# Designing a nanobody against a DsrE/DsrF-like protein

The target was a DsrE/DsrF-like family protein from Alphaproteobacteria.

Target sequence: MDVLLHITSPDAARIGASLGRALSEQGASWGCFLTNDGVKALVDPAFAVASKNAARVAVCEHSWDLHMAGLDCPVERGSQTVNSALMAEAGRVISL

Starting nanobody, numbered sequentially rather than by an antibody scheme: QVQLQESGGGLVQAGGSLRLSCAASGSTDIIVVTGWYRQAPGKEREQVAGISANGITRYADSVKGRFTISRDNDTVYLQMNSLKPEDTAVYYCAAGYVYLWSLEEAYDYWGQGTQVTVSS

Predicted starting complex, target first:
Amino acid sequence: MDVLLHITSPDAARIGASLGRALSEQGASWGCFLTNDGVKALVDPAFAVASKNAARVAVCEHSWDLHMAGLDCPVERGSQTVNSALMAEAGRVISL
Amino acid sequence: QVQLQESGGGLVQAGGSLRLSCAASGSTDIIVVTGWYRQAPGKEREQVAGISANGITRYADSVKGRFTISRDNDTVYLQMNSLKPEDTAVYYCAAGYVYLWSLEEAYDYWGQGTQVTVSS
């Protein structure tokens, strides 16, 4: 994986979508890990569509349960072990 | 901008199988979640299965182990095995453009439905 986008707030949804789209257009492999309120980026239409071209989309399972209570998670639920593995595998990590 | 067409419904004996198809057309690249819903006469519509663009699936408890949702490009399938008379309903395909697949209100596009009838 060339780039991991670390999404930590809903305000990052639009720039995360733009970066993800640009990475896909360049043929780069990218993924995202969503944590804290950043899990709400999955309900932004631009980010949701851009993420279809990501190699991996995972949320912090605790953050999902806290901020999206009562809703089944539609993407991979990741622990901090998953986050650490993704960060170690990525060529670059960009926090938004 | 998105149209959904269900097919594959019909009459089947209890214990039998059916495979429903939901073909999407139009601006299908915006779809991130697809669900199958059913409504029996006099009952509220309920989700029986869902699939996300990332391949994550969910099922109602009443169909777990018997139904399988899958996707191939713009077509979503529902394989229904070991059918029971209580599975008799109109089955609807629904699609949404955000990752809110457990809320019926979050699905923006709906098909017209296909009848499934399971006789004993």

All structures and binding outcomes here are computed predictions, not experimental measurements.

## Step 1: Positions 99 and 102

The first step swapped Y to R at position 99 and S to A at position 102, both in the nanobody's CDR3 loop. Y99 had nestled against target L42, A48, P74 and V75, hydrogen bonding to S51 and, backbone to backbone, to L42. S102 had hydrogen bonded to the backbone of target D72.

The variant was expected to be a much weaker binder, and no reliable complex emerged. Arginine's charge probably suited that largely nonpolar site poorly, though either swap could have been responsible.

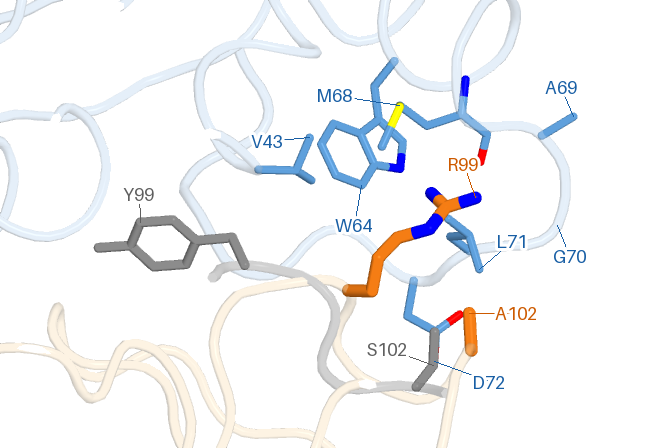
Y to R at position 99 and S to A at position 102, overlaid on the earlier pose, with old side chains gray, new ones orange and target residues, including V43, L71 and D72, blue. In every panel, a dashed line is a polar contact in that particular model; the text follows the consensus of the predictions, so the two can differ.

## Step 2: Positions 32 and 99

Next came V to W at position 32 and Y to F at position 99. In CDR1, V32 had rested on target A48 and K52, close to the site where Y99 bonded to S51.

A much weaker binder was expected, with no dependable pose. Tryptophan may have crowded the target's helix, and phenylalanine lacks tyrosine's hydrogen-bonding hydroxyl, but the two effects could not be separated.

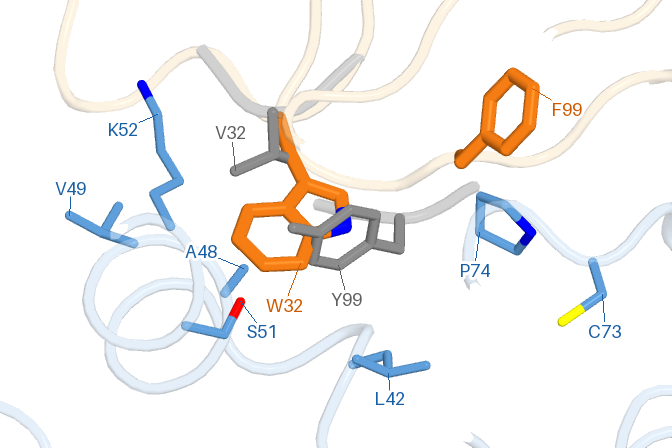
V to W at position 32 and Y to F at position 99, overlaid on the earlier pose near target L42, A48, S51 and K52.

## Step 3: Position 29

This step swapped D to Y at position 29, a CDR1 residue that had made a backbone hydrogen bond with target K52.

The result was expected to be a much weaker binder and could not be placed convincingly on the target. A backbone bond need not depend on the side chain, so the contacts left this unexplained.

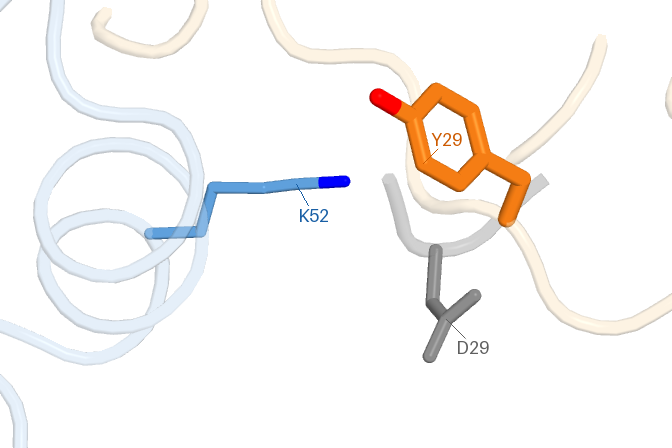
D to Y at position 29, overlaid on the earlier pose beside target K52.

## Step 4: Positions 52 and 103

The swaps were S to E at position 52 and L to Y at position 103. In CDR2, S52 had touched target P74 and hydrogen bonded to its backbone, while L103 in CDR3 had leaned on target L71.

This pair was expected to make a much weaker binder, and its placement was uncertain. Glutamate cannot normally donate a hydrogen bond as serine does, although the bulkier tyrosine might also have mattered.

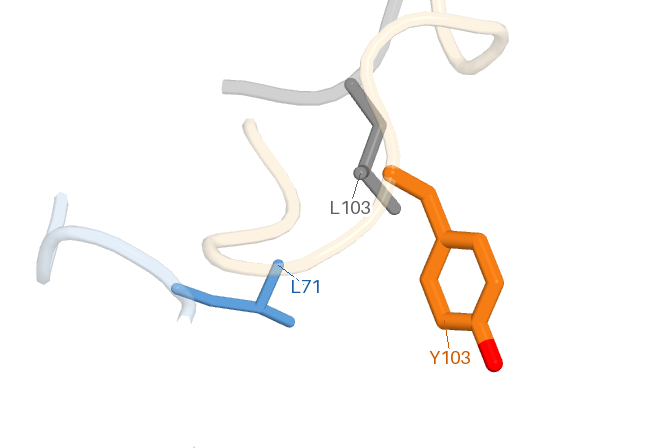
L to Y at position 103, overlaid on the earlier pose next to target L71.

## Step 5: Positions 56 and 98

Here the swaps were I to K at position 56 and V to T at position 98. I56 in CDR2 had lain against target P74 and V75, and V98 in CDR3 against target V43 and P45.

The variant was expected to be a stronger binder and became the best design so far, carrying both swaps forward. K56 kept isoleucine's contacts, plausibly through its long hydrocarbon stem, while T98 only grazed target V43 and A48. The nanobody's V32 gained target V49, but Y99 lost its backbone bond to L42 and L103 left L71. These contacts did not clearly explain the gain, and neither swap was tested alone.

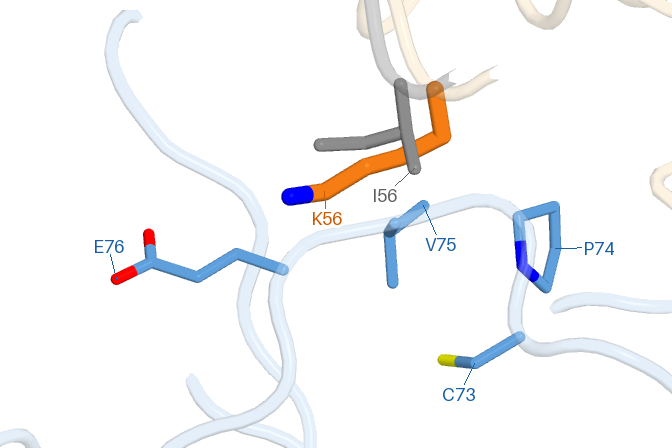
I to K at position 56, with target C73, P74, V75 and E76.

## Step 6: Position 99

The new design received Y to K at position 99. The tyrosine had still sat among target L42, A48, P74 and V75, bonded to S51.

With lysine there, it was expected to be a much weaker binder, and no trustworthy pose was found. A flexible, charged chain was probably a poor substitute for a ring bridging the target's helical surface and its neighboring loop.

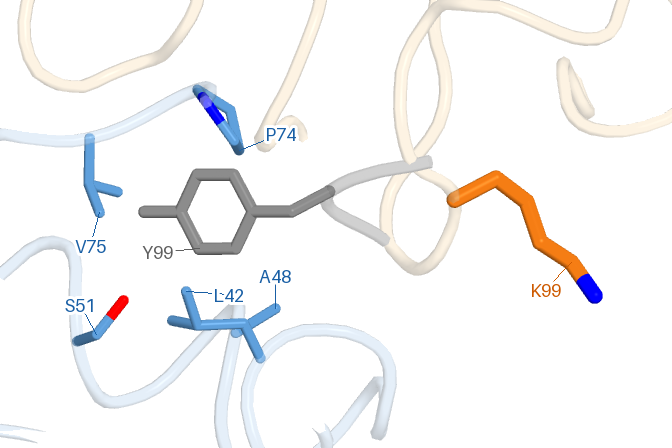
Y to K at position 99, overlaid on the earlier pose among target L42, A48, S51, P74 and V75.

## Step 7: Position 102

This step swapped S to R at position 102. In the best design so far, the serine had only brushed target L71.

The variant was expected to be a weaker binder. Yet R102 packed against target L71 and formed a salt bridge with D72, while T98 settled onto target V43 and Y99 recovered its backbone bond to L42. The contacts alone did not explain the decline. Perhaps a second arginine added little at D72, which already paired with the nanobody's R58.

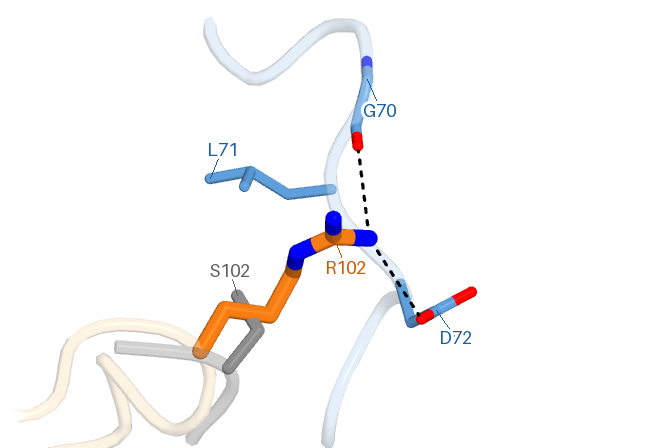
S to R at position 102, beside target G70, L71 and D72.

## Step 8: Position 100

The next swap was L to W at position 100, where the CDR3 leucine had rested on target V43.

A much weaker binder was expected. W100 kept V43 and also reached target M68 and L71, so no lost contact accounted for the drop. The large, rigid ring may have fitted awkwardly despite touching more surface.

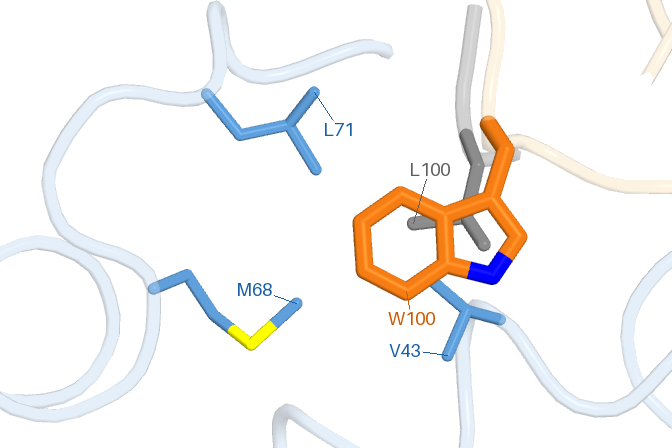
L to W at position 100, with target V43, M68 and L71.

## Step 9: Position 31

In CDR1, the swap was I to W at position 31. The isoleucine had been linked to target K52 by a backbone hydrogen bond.

This design was expected to be a much weaker binder. The bond survived, but the nanobody's Y97 lost contact with target P45, hinting that the added bulk disturbed the neighboring CDR3 loop.

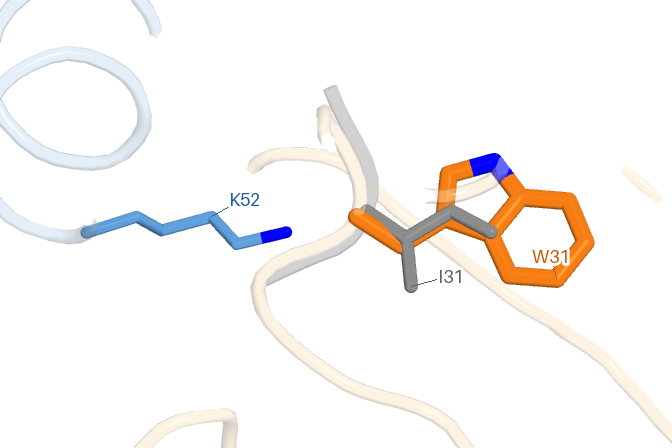
I to W at position 31, near target K52.

## Step 10: Position 32

This step tried V to W at position 32 by itself. The valine had fitted against target A48, V49 and K52.

The variant was expected to be a much weaker binder, with no credible pose. There was probably too little room against the helix for tryptophan. This swap might therefore have sufficed to cause the step 2 result, leaving phenylalanine's effect at position 99 unknown.

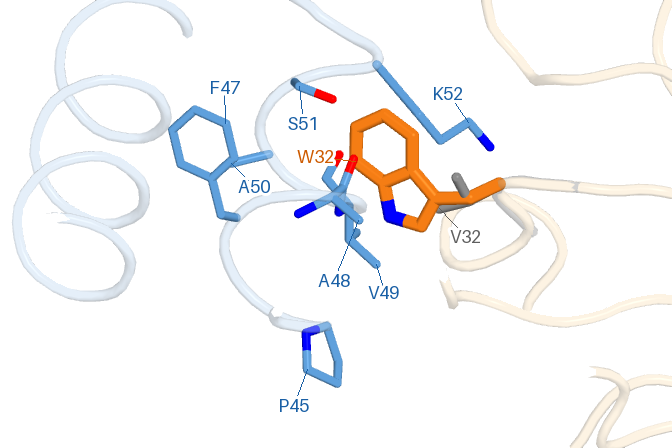
V to W at position 32, overlaid on the earlier pose near target A48, V49 and K52.

## Step 11: Position 97

Near the start of CDR3 came Y to P at position 97. The tyrosine had packed against target P45.

The proline variant was expected to be a stronger binder and became the best design so far, retaining K56 and T98. P97 still touched target P45, T98 now packed against V43, and Y99 regained its backbone bond to L42. Proline restricts backbone motion, so it may have held CDR3 in a shape that suited the target.

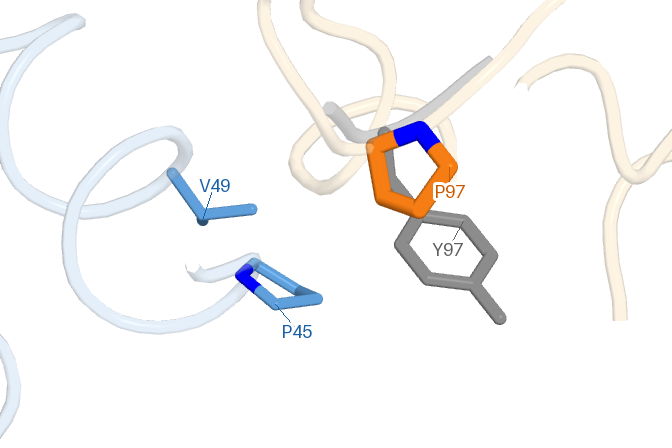
Y to P at position 97, with target P45 and V49.

## Step 12: Position 34

This step swapped T to N at position 34, a CDR1 residue with no lasting target contact.

It was expected to be about as strong a binder, so the best design so far stood. N34 also stayed clear of the target, which probably explained the tolerance, although P97 lost contact with target P45.

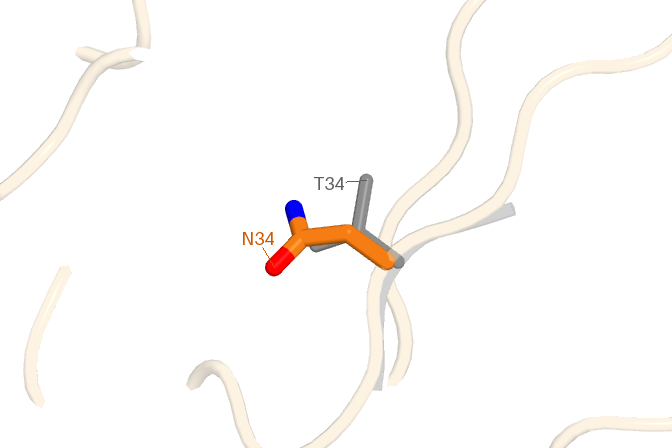
T to N at position 34, with no target residue close enough to draw.

## Step 13: Position 108

Late in CDR3, the swap was D to Q at position 108. The aspartate had not consistently touched the target.

Expected binding strength was essentially unchanged, and the swap was not kept. Glutamine made no stable contact either, suggesting that charge here mattered little.

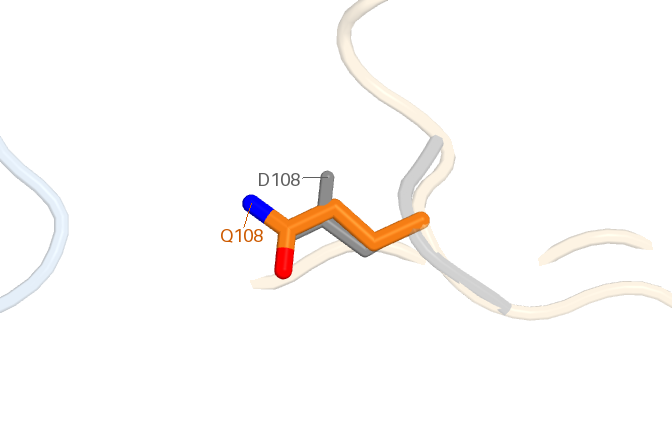
D to Q at position 108, with no target residue near enough to show.

## Step 14: Position 101

The swap was W to M at position 101. This CDR3 tryptophan had covered target D72, C73 and P74 and hydrogen bonded to the D72 backbone.

The result was expected to be a much weaker binder. M101 made no persistent contact, the nanobody's S52 came away from target P74, and Y99 lost its backbone bond to L42. New bonds from N54 and K56 to the backbones of target P74 and C73, respectively, apparently could not compensate. Methionine lacks both the broad ring and its hydrogen-bond donor.

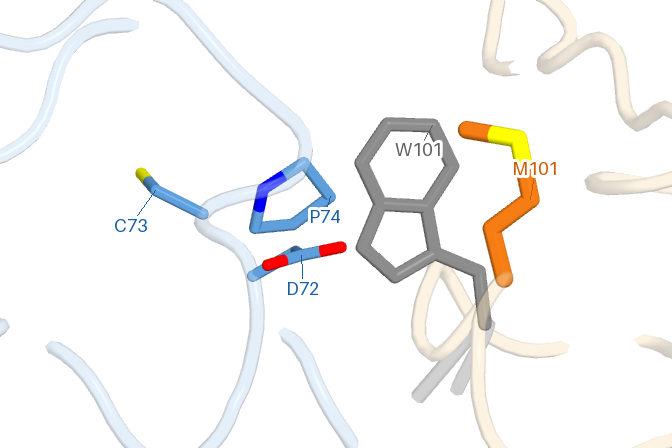
W to M at position 101, beside target D72, C73 and P74.

## Step 15: Positions 30 and 52

This step combined I to V at position 30 with S to G at position 52. I30 in CDR1 had skimmed target V49 and K52, while S52 had touched and hydrogen bonded to target P74.

Together they were expected to give a weaker binder. V30 grazed only V49, and G52 held no stable contact, although N54 bonded to the target's P74 backbone and L103 returned to L71. Losing serine's hydroxyl was a plausible cause, but neither swap was isolated.

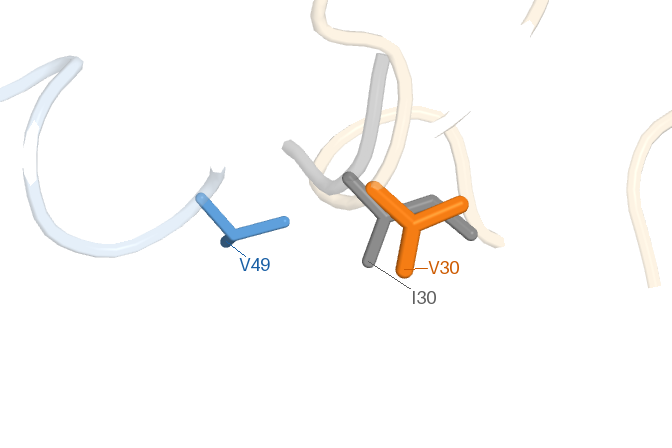
I to V at position 30, near target V49.

## Step 16: Position 29

D to Y at position 29 returned, now in the design carrying K56, P97 and T98. The aspartate had still made its backbone hydrogen bond with target K52.

The variant was expected to be a comparable binder and was not adopted. Y29 kept the bond, while P97 slipped off target P45. The contrast with step 3 suggested that this swap's effect depended on the rest of the nanobody.

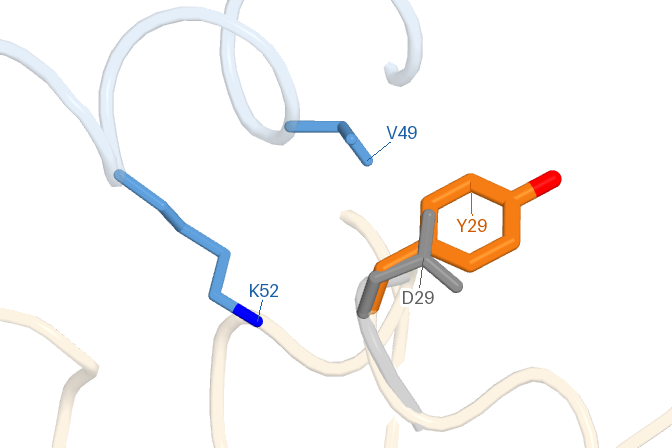
D to Y at position 29, with target V49 and K52.

## Step 17: Positions 29 and 58

The swaps were D to E at position 29 and R to K at position 58. D29 had its backbone bond with target K52, and R58 in CDR2 had packed against target D72 and formed a salt bridge with it.

Neither a stronger nor a weaker binder was expected, so the best design so far remained. E29 and K58 preserved all these contacts, probably helped by each keeping its predecessor's charge.

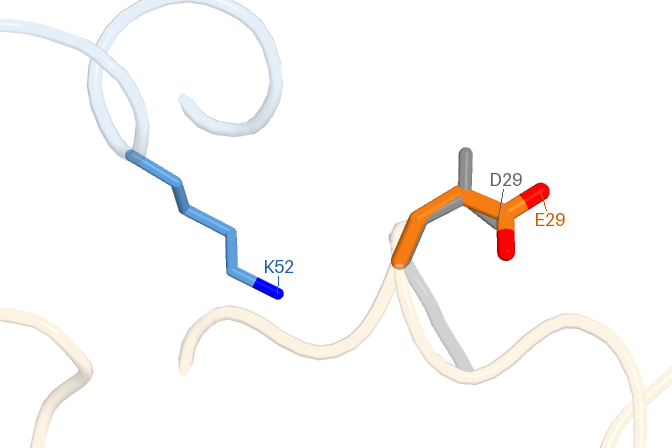
D to E at position 29, beside target K52.

## Step 18: Position 101

This step swapped W to L at position 101, where the ring had spanned target D72 to P74 and bonded to the D72 backbone.

Leucine was expected to make a much weaker binder. L101 had no lasting contact, S52 lost target P74, and K56 lost target V75. As with methionine, N54 and K56 found new bonds to the target's backbone. Hydrophobicity alone did not seem enough to replace tryptophan.

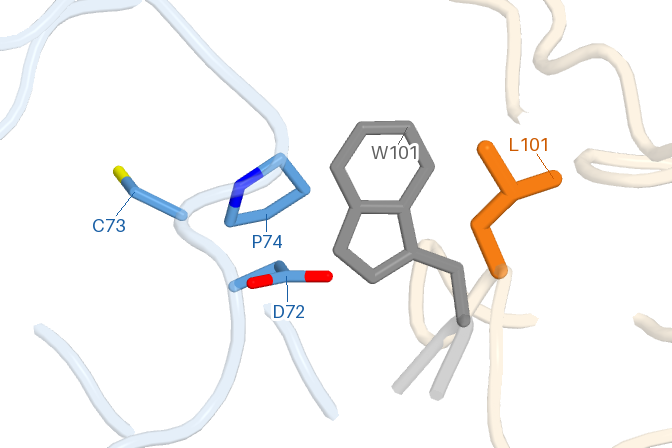
W to L at position 101, with target D72, C73 and P74.

## Step 19: Positions 31 and 102

The swaps were I to E at position 31 and S to D at position 102. I31 had made a backbone hydrogen bond with target K52, and S102 had lightly touched target L71.

The variant was expected to be a much weaker binder and yielded no convincing complex. Aspartate might have been repelled by target D72, or glutamate might have unsettled CDR1. Their contributions could not be separated.

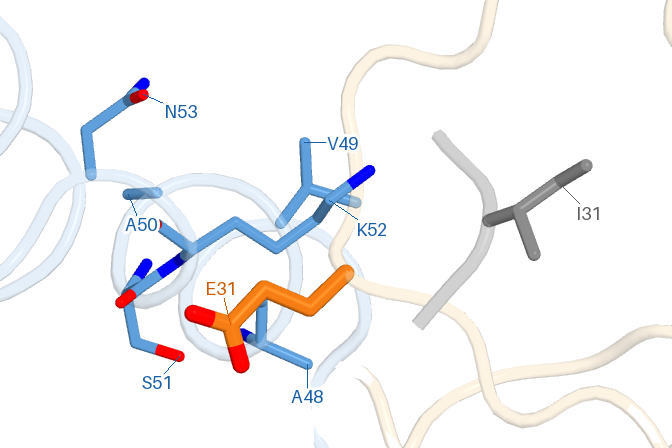
I to E at position 31, overlaid on the earlier pose near target A48, V49, S51 and K52.

## The final design

The best design overall came from step 11 and carried I to K at position 56, Y to P at position 97 and V to T at position 98. It was expected to be a much stronger binder than the starting nanobody, and its interface was predicted with confidence.

Final sequence: QVQLQESGGGLVQAGGSLRLSCAASGSTDIIVVTGWYRQAPGKEREQVAGISANGKTRYADSVKGRFTISRDNDTVYLQMNSLKPEDTAVYYCAAGPTYLWSLEEAYDYWGQGTQVTVSS

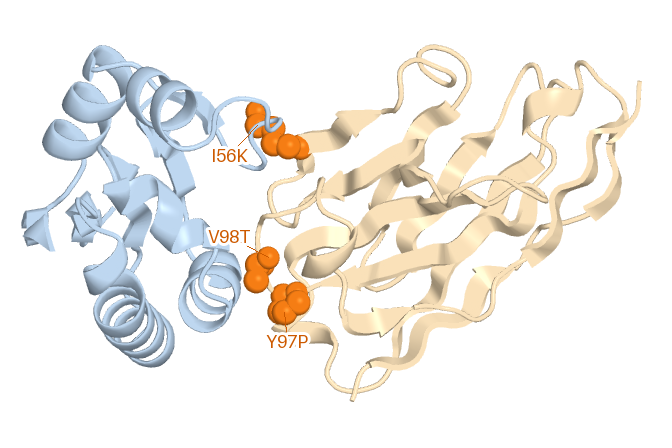
The final complex, with the target pale blue, the nanobody pale orange and side chains that differ from the start as orange spheres.

## What this target wants from a binder

The predictions favored a binder spanning the target's helical surface from L42 to K52 and its loop from D72 to V75. Two CDR3 aromatics appeared central: Y99, bridging those surfaces and bonding to target L42 and S51, and W101, covering the loop and bonding to its backbone.

Around them, the models favored compact side chains on the nanobody: V32 against the helix, L100 on target V43 and proline at position 97 beside target P45. K56 and T98 helped as a pair. Small, hydrogen-bonding S52 suited target P74, though it was never changed alone, and either arginine or lysine at position 58 could pair with target D72. Nanobody positions 29 and 31 held target K52 through backbone bonds. In the final design's background, positions 29, 34 and 108 tolerated the swaps tried.

The predictions argued against tryptophan at nanobody positions 31, 32 and 100, a positive charge at 99, leucine or methionine at 101, and arginine at 102. Extra contacts, even a new salt bridge, did not by themselves make a stronger predicted binder.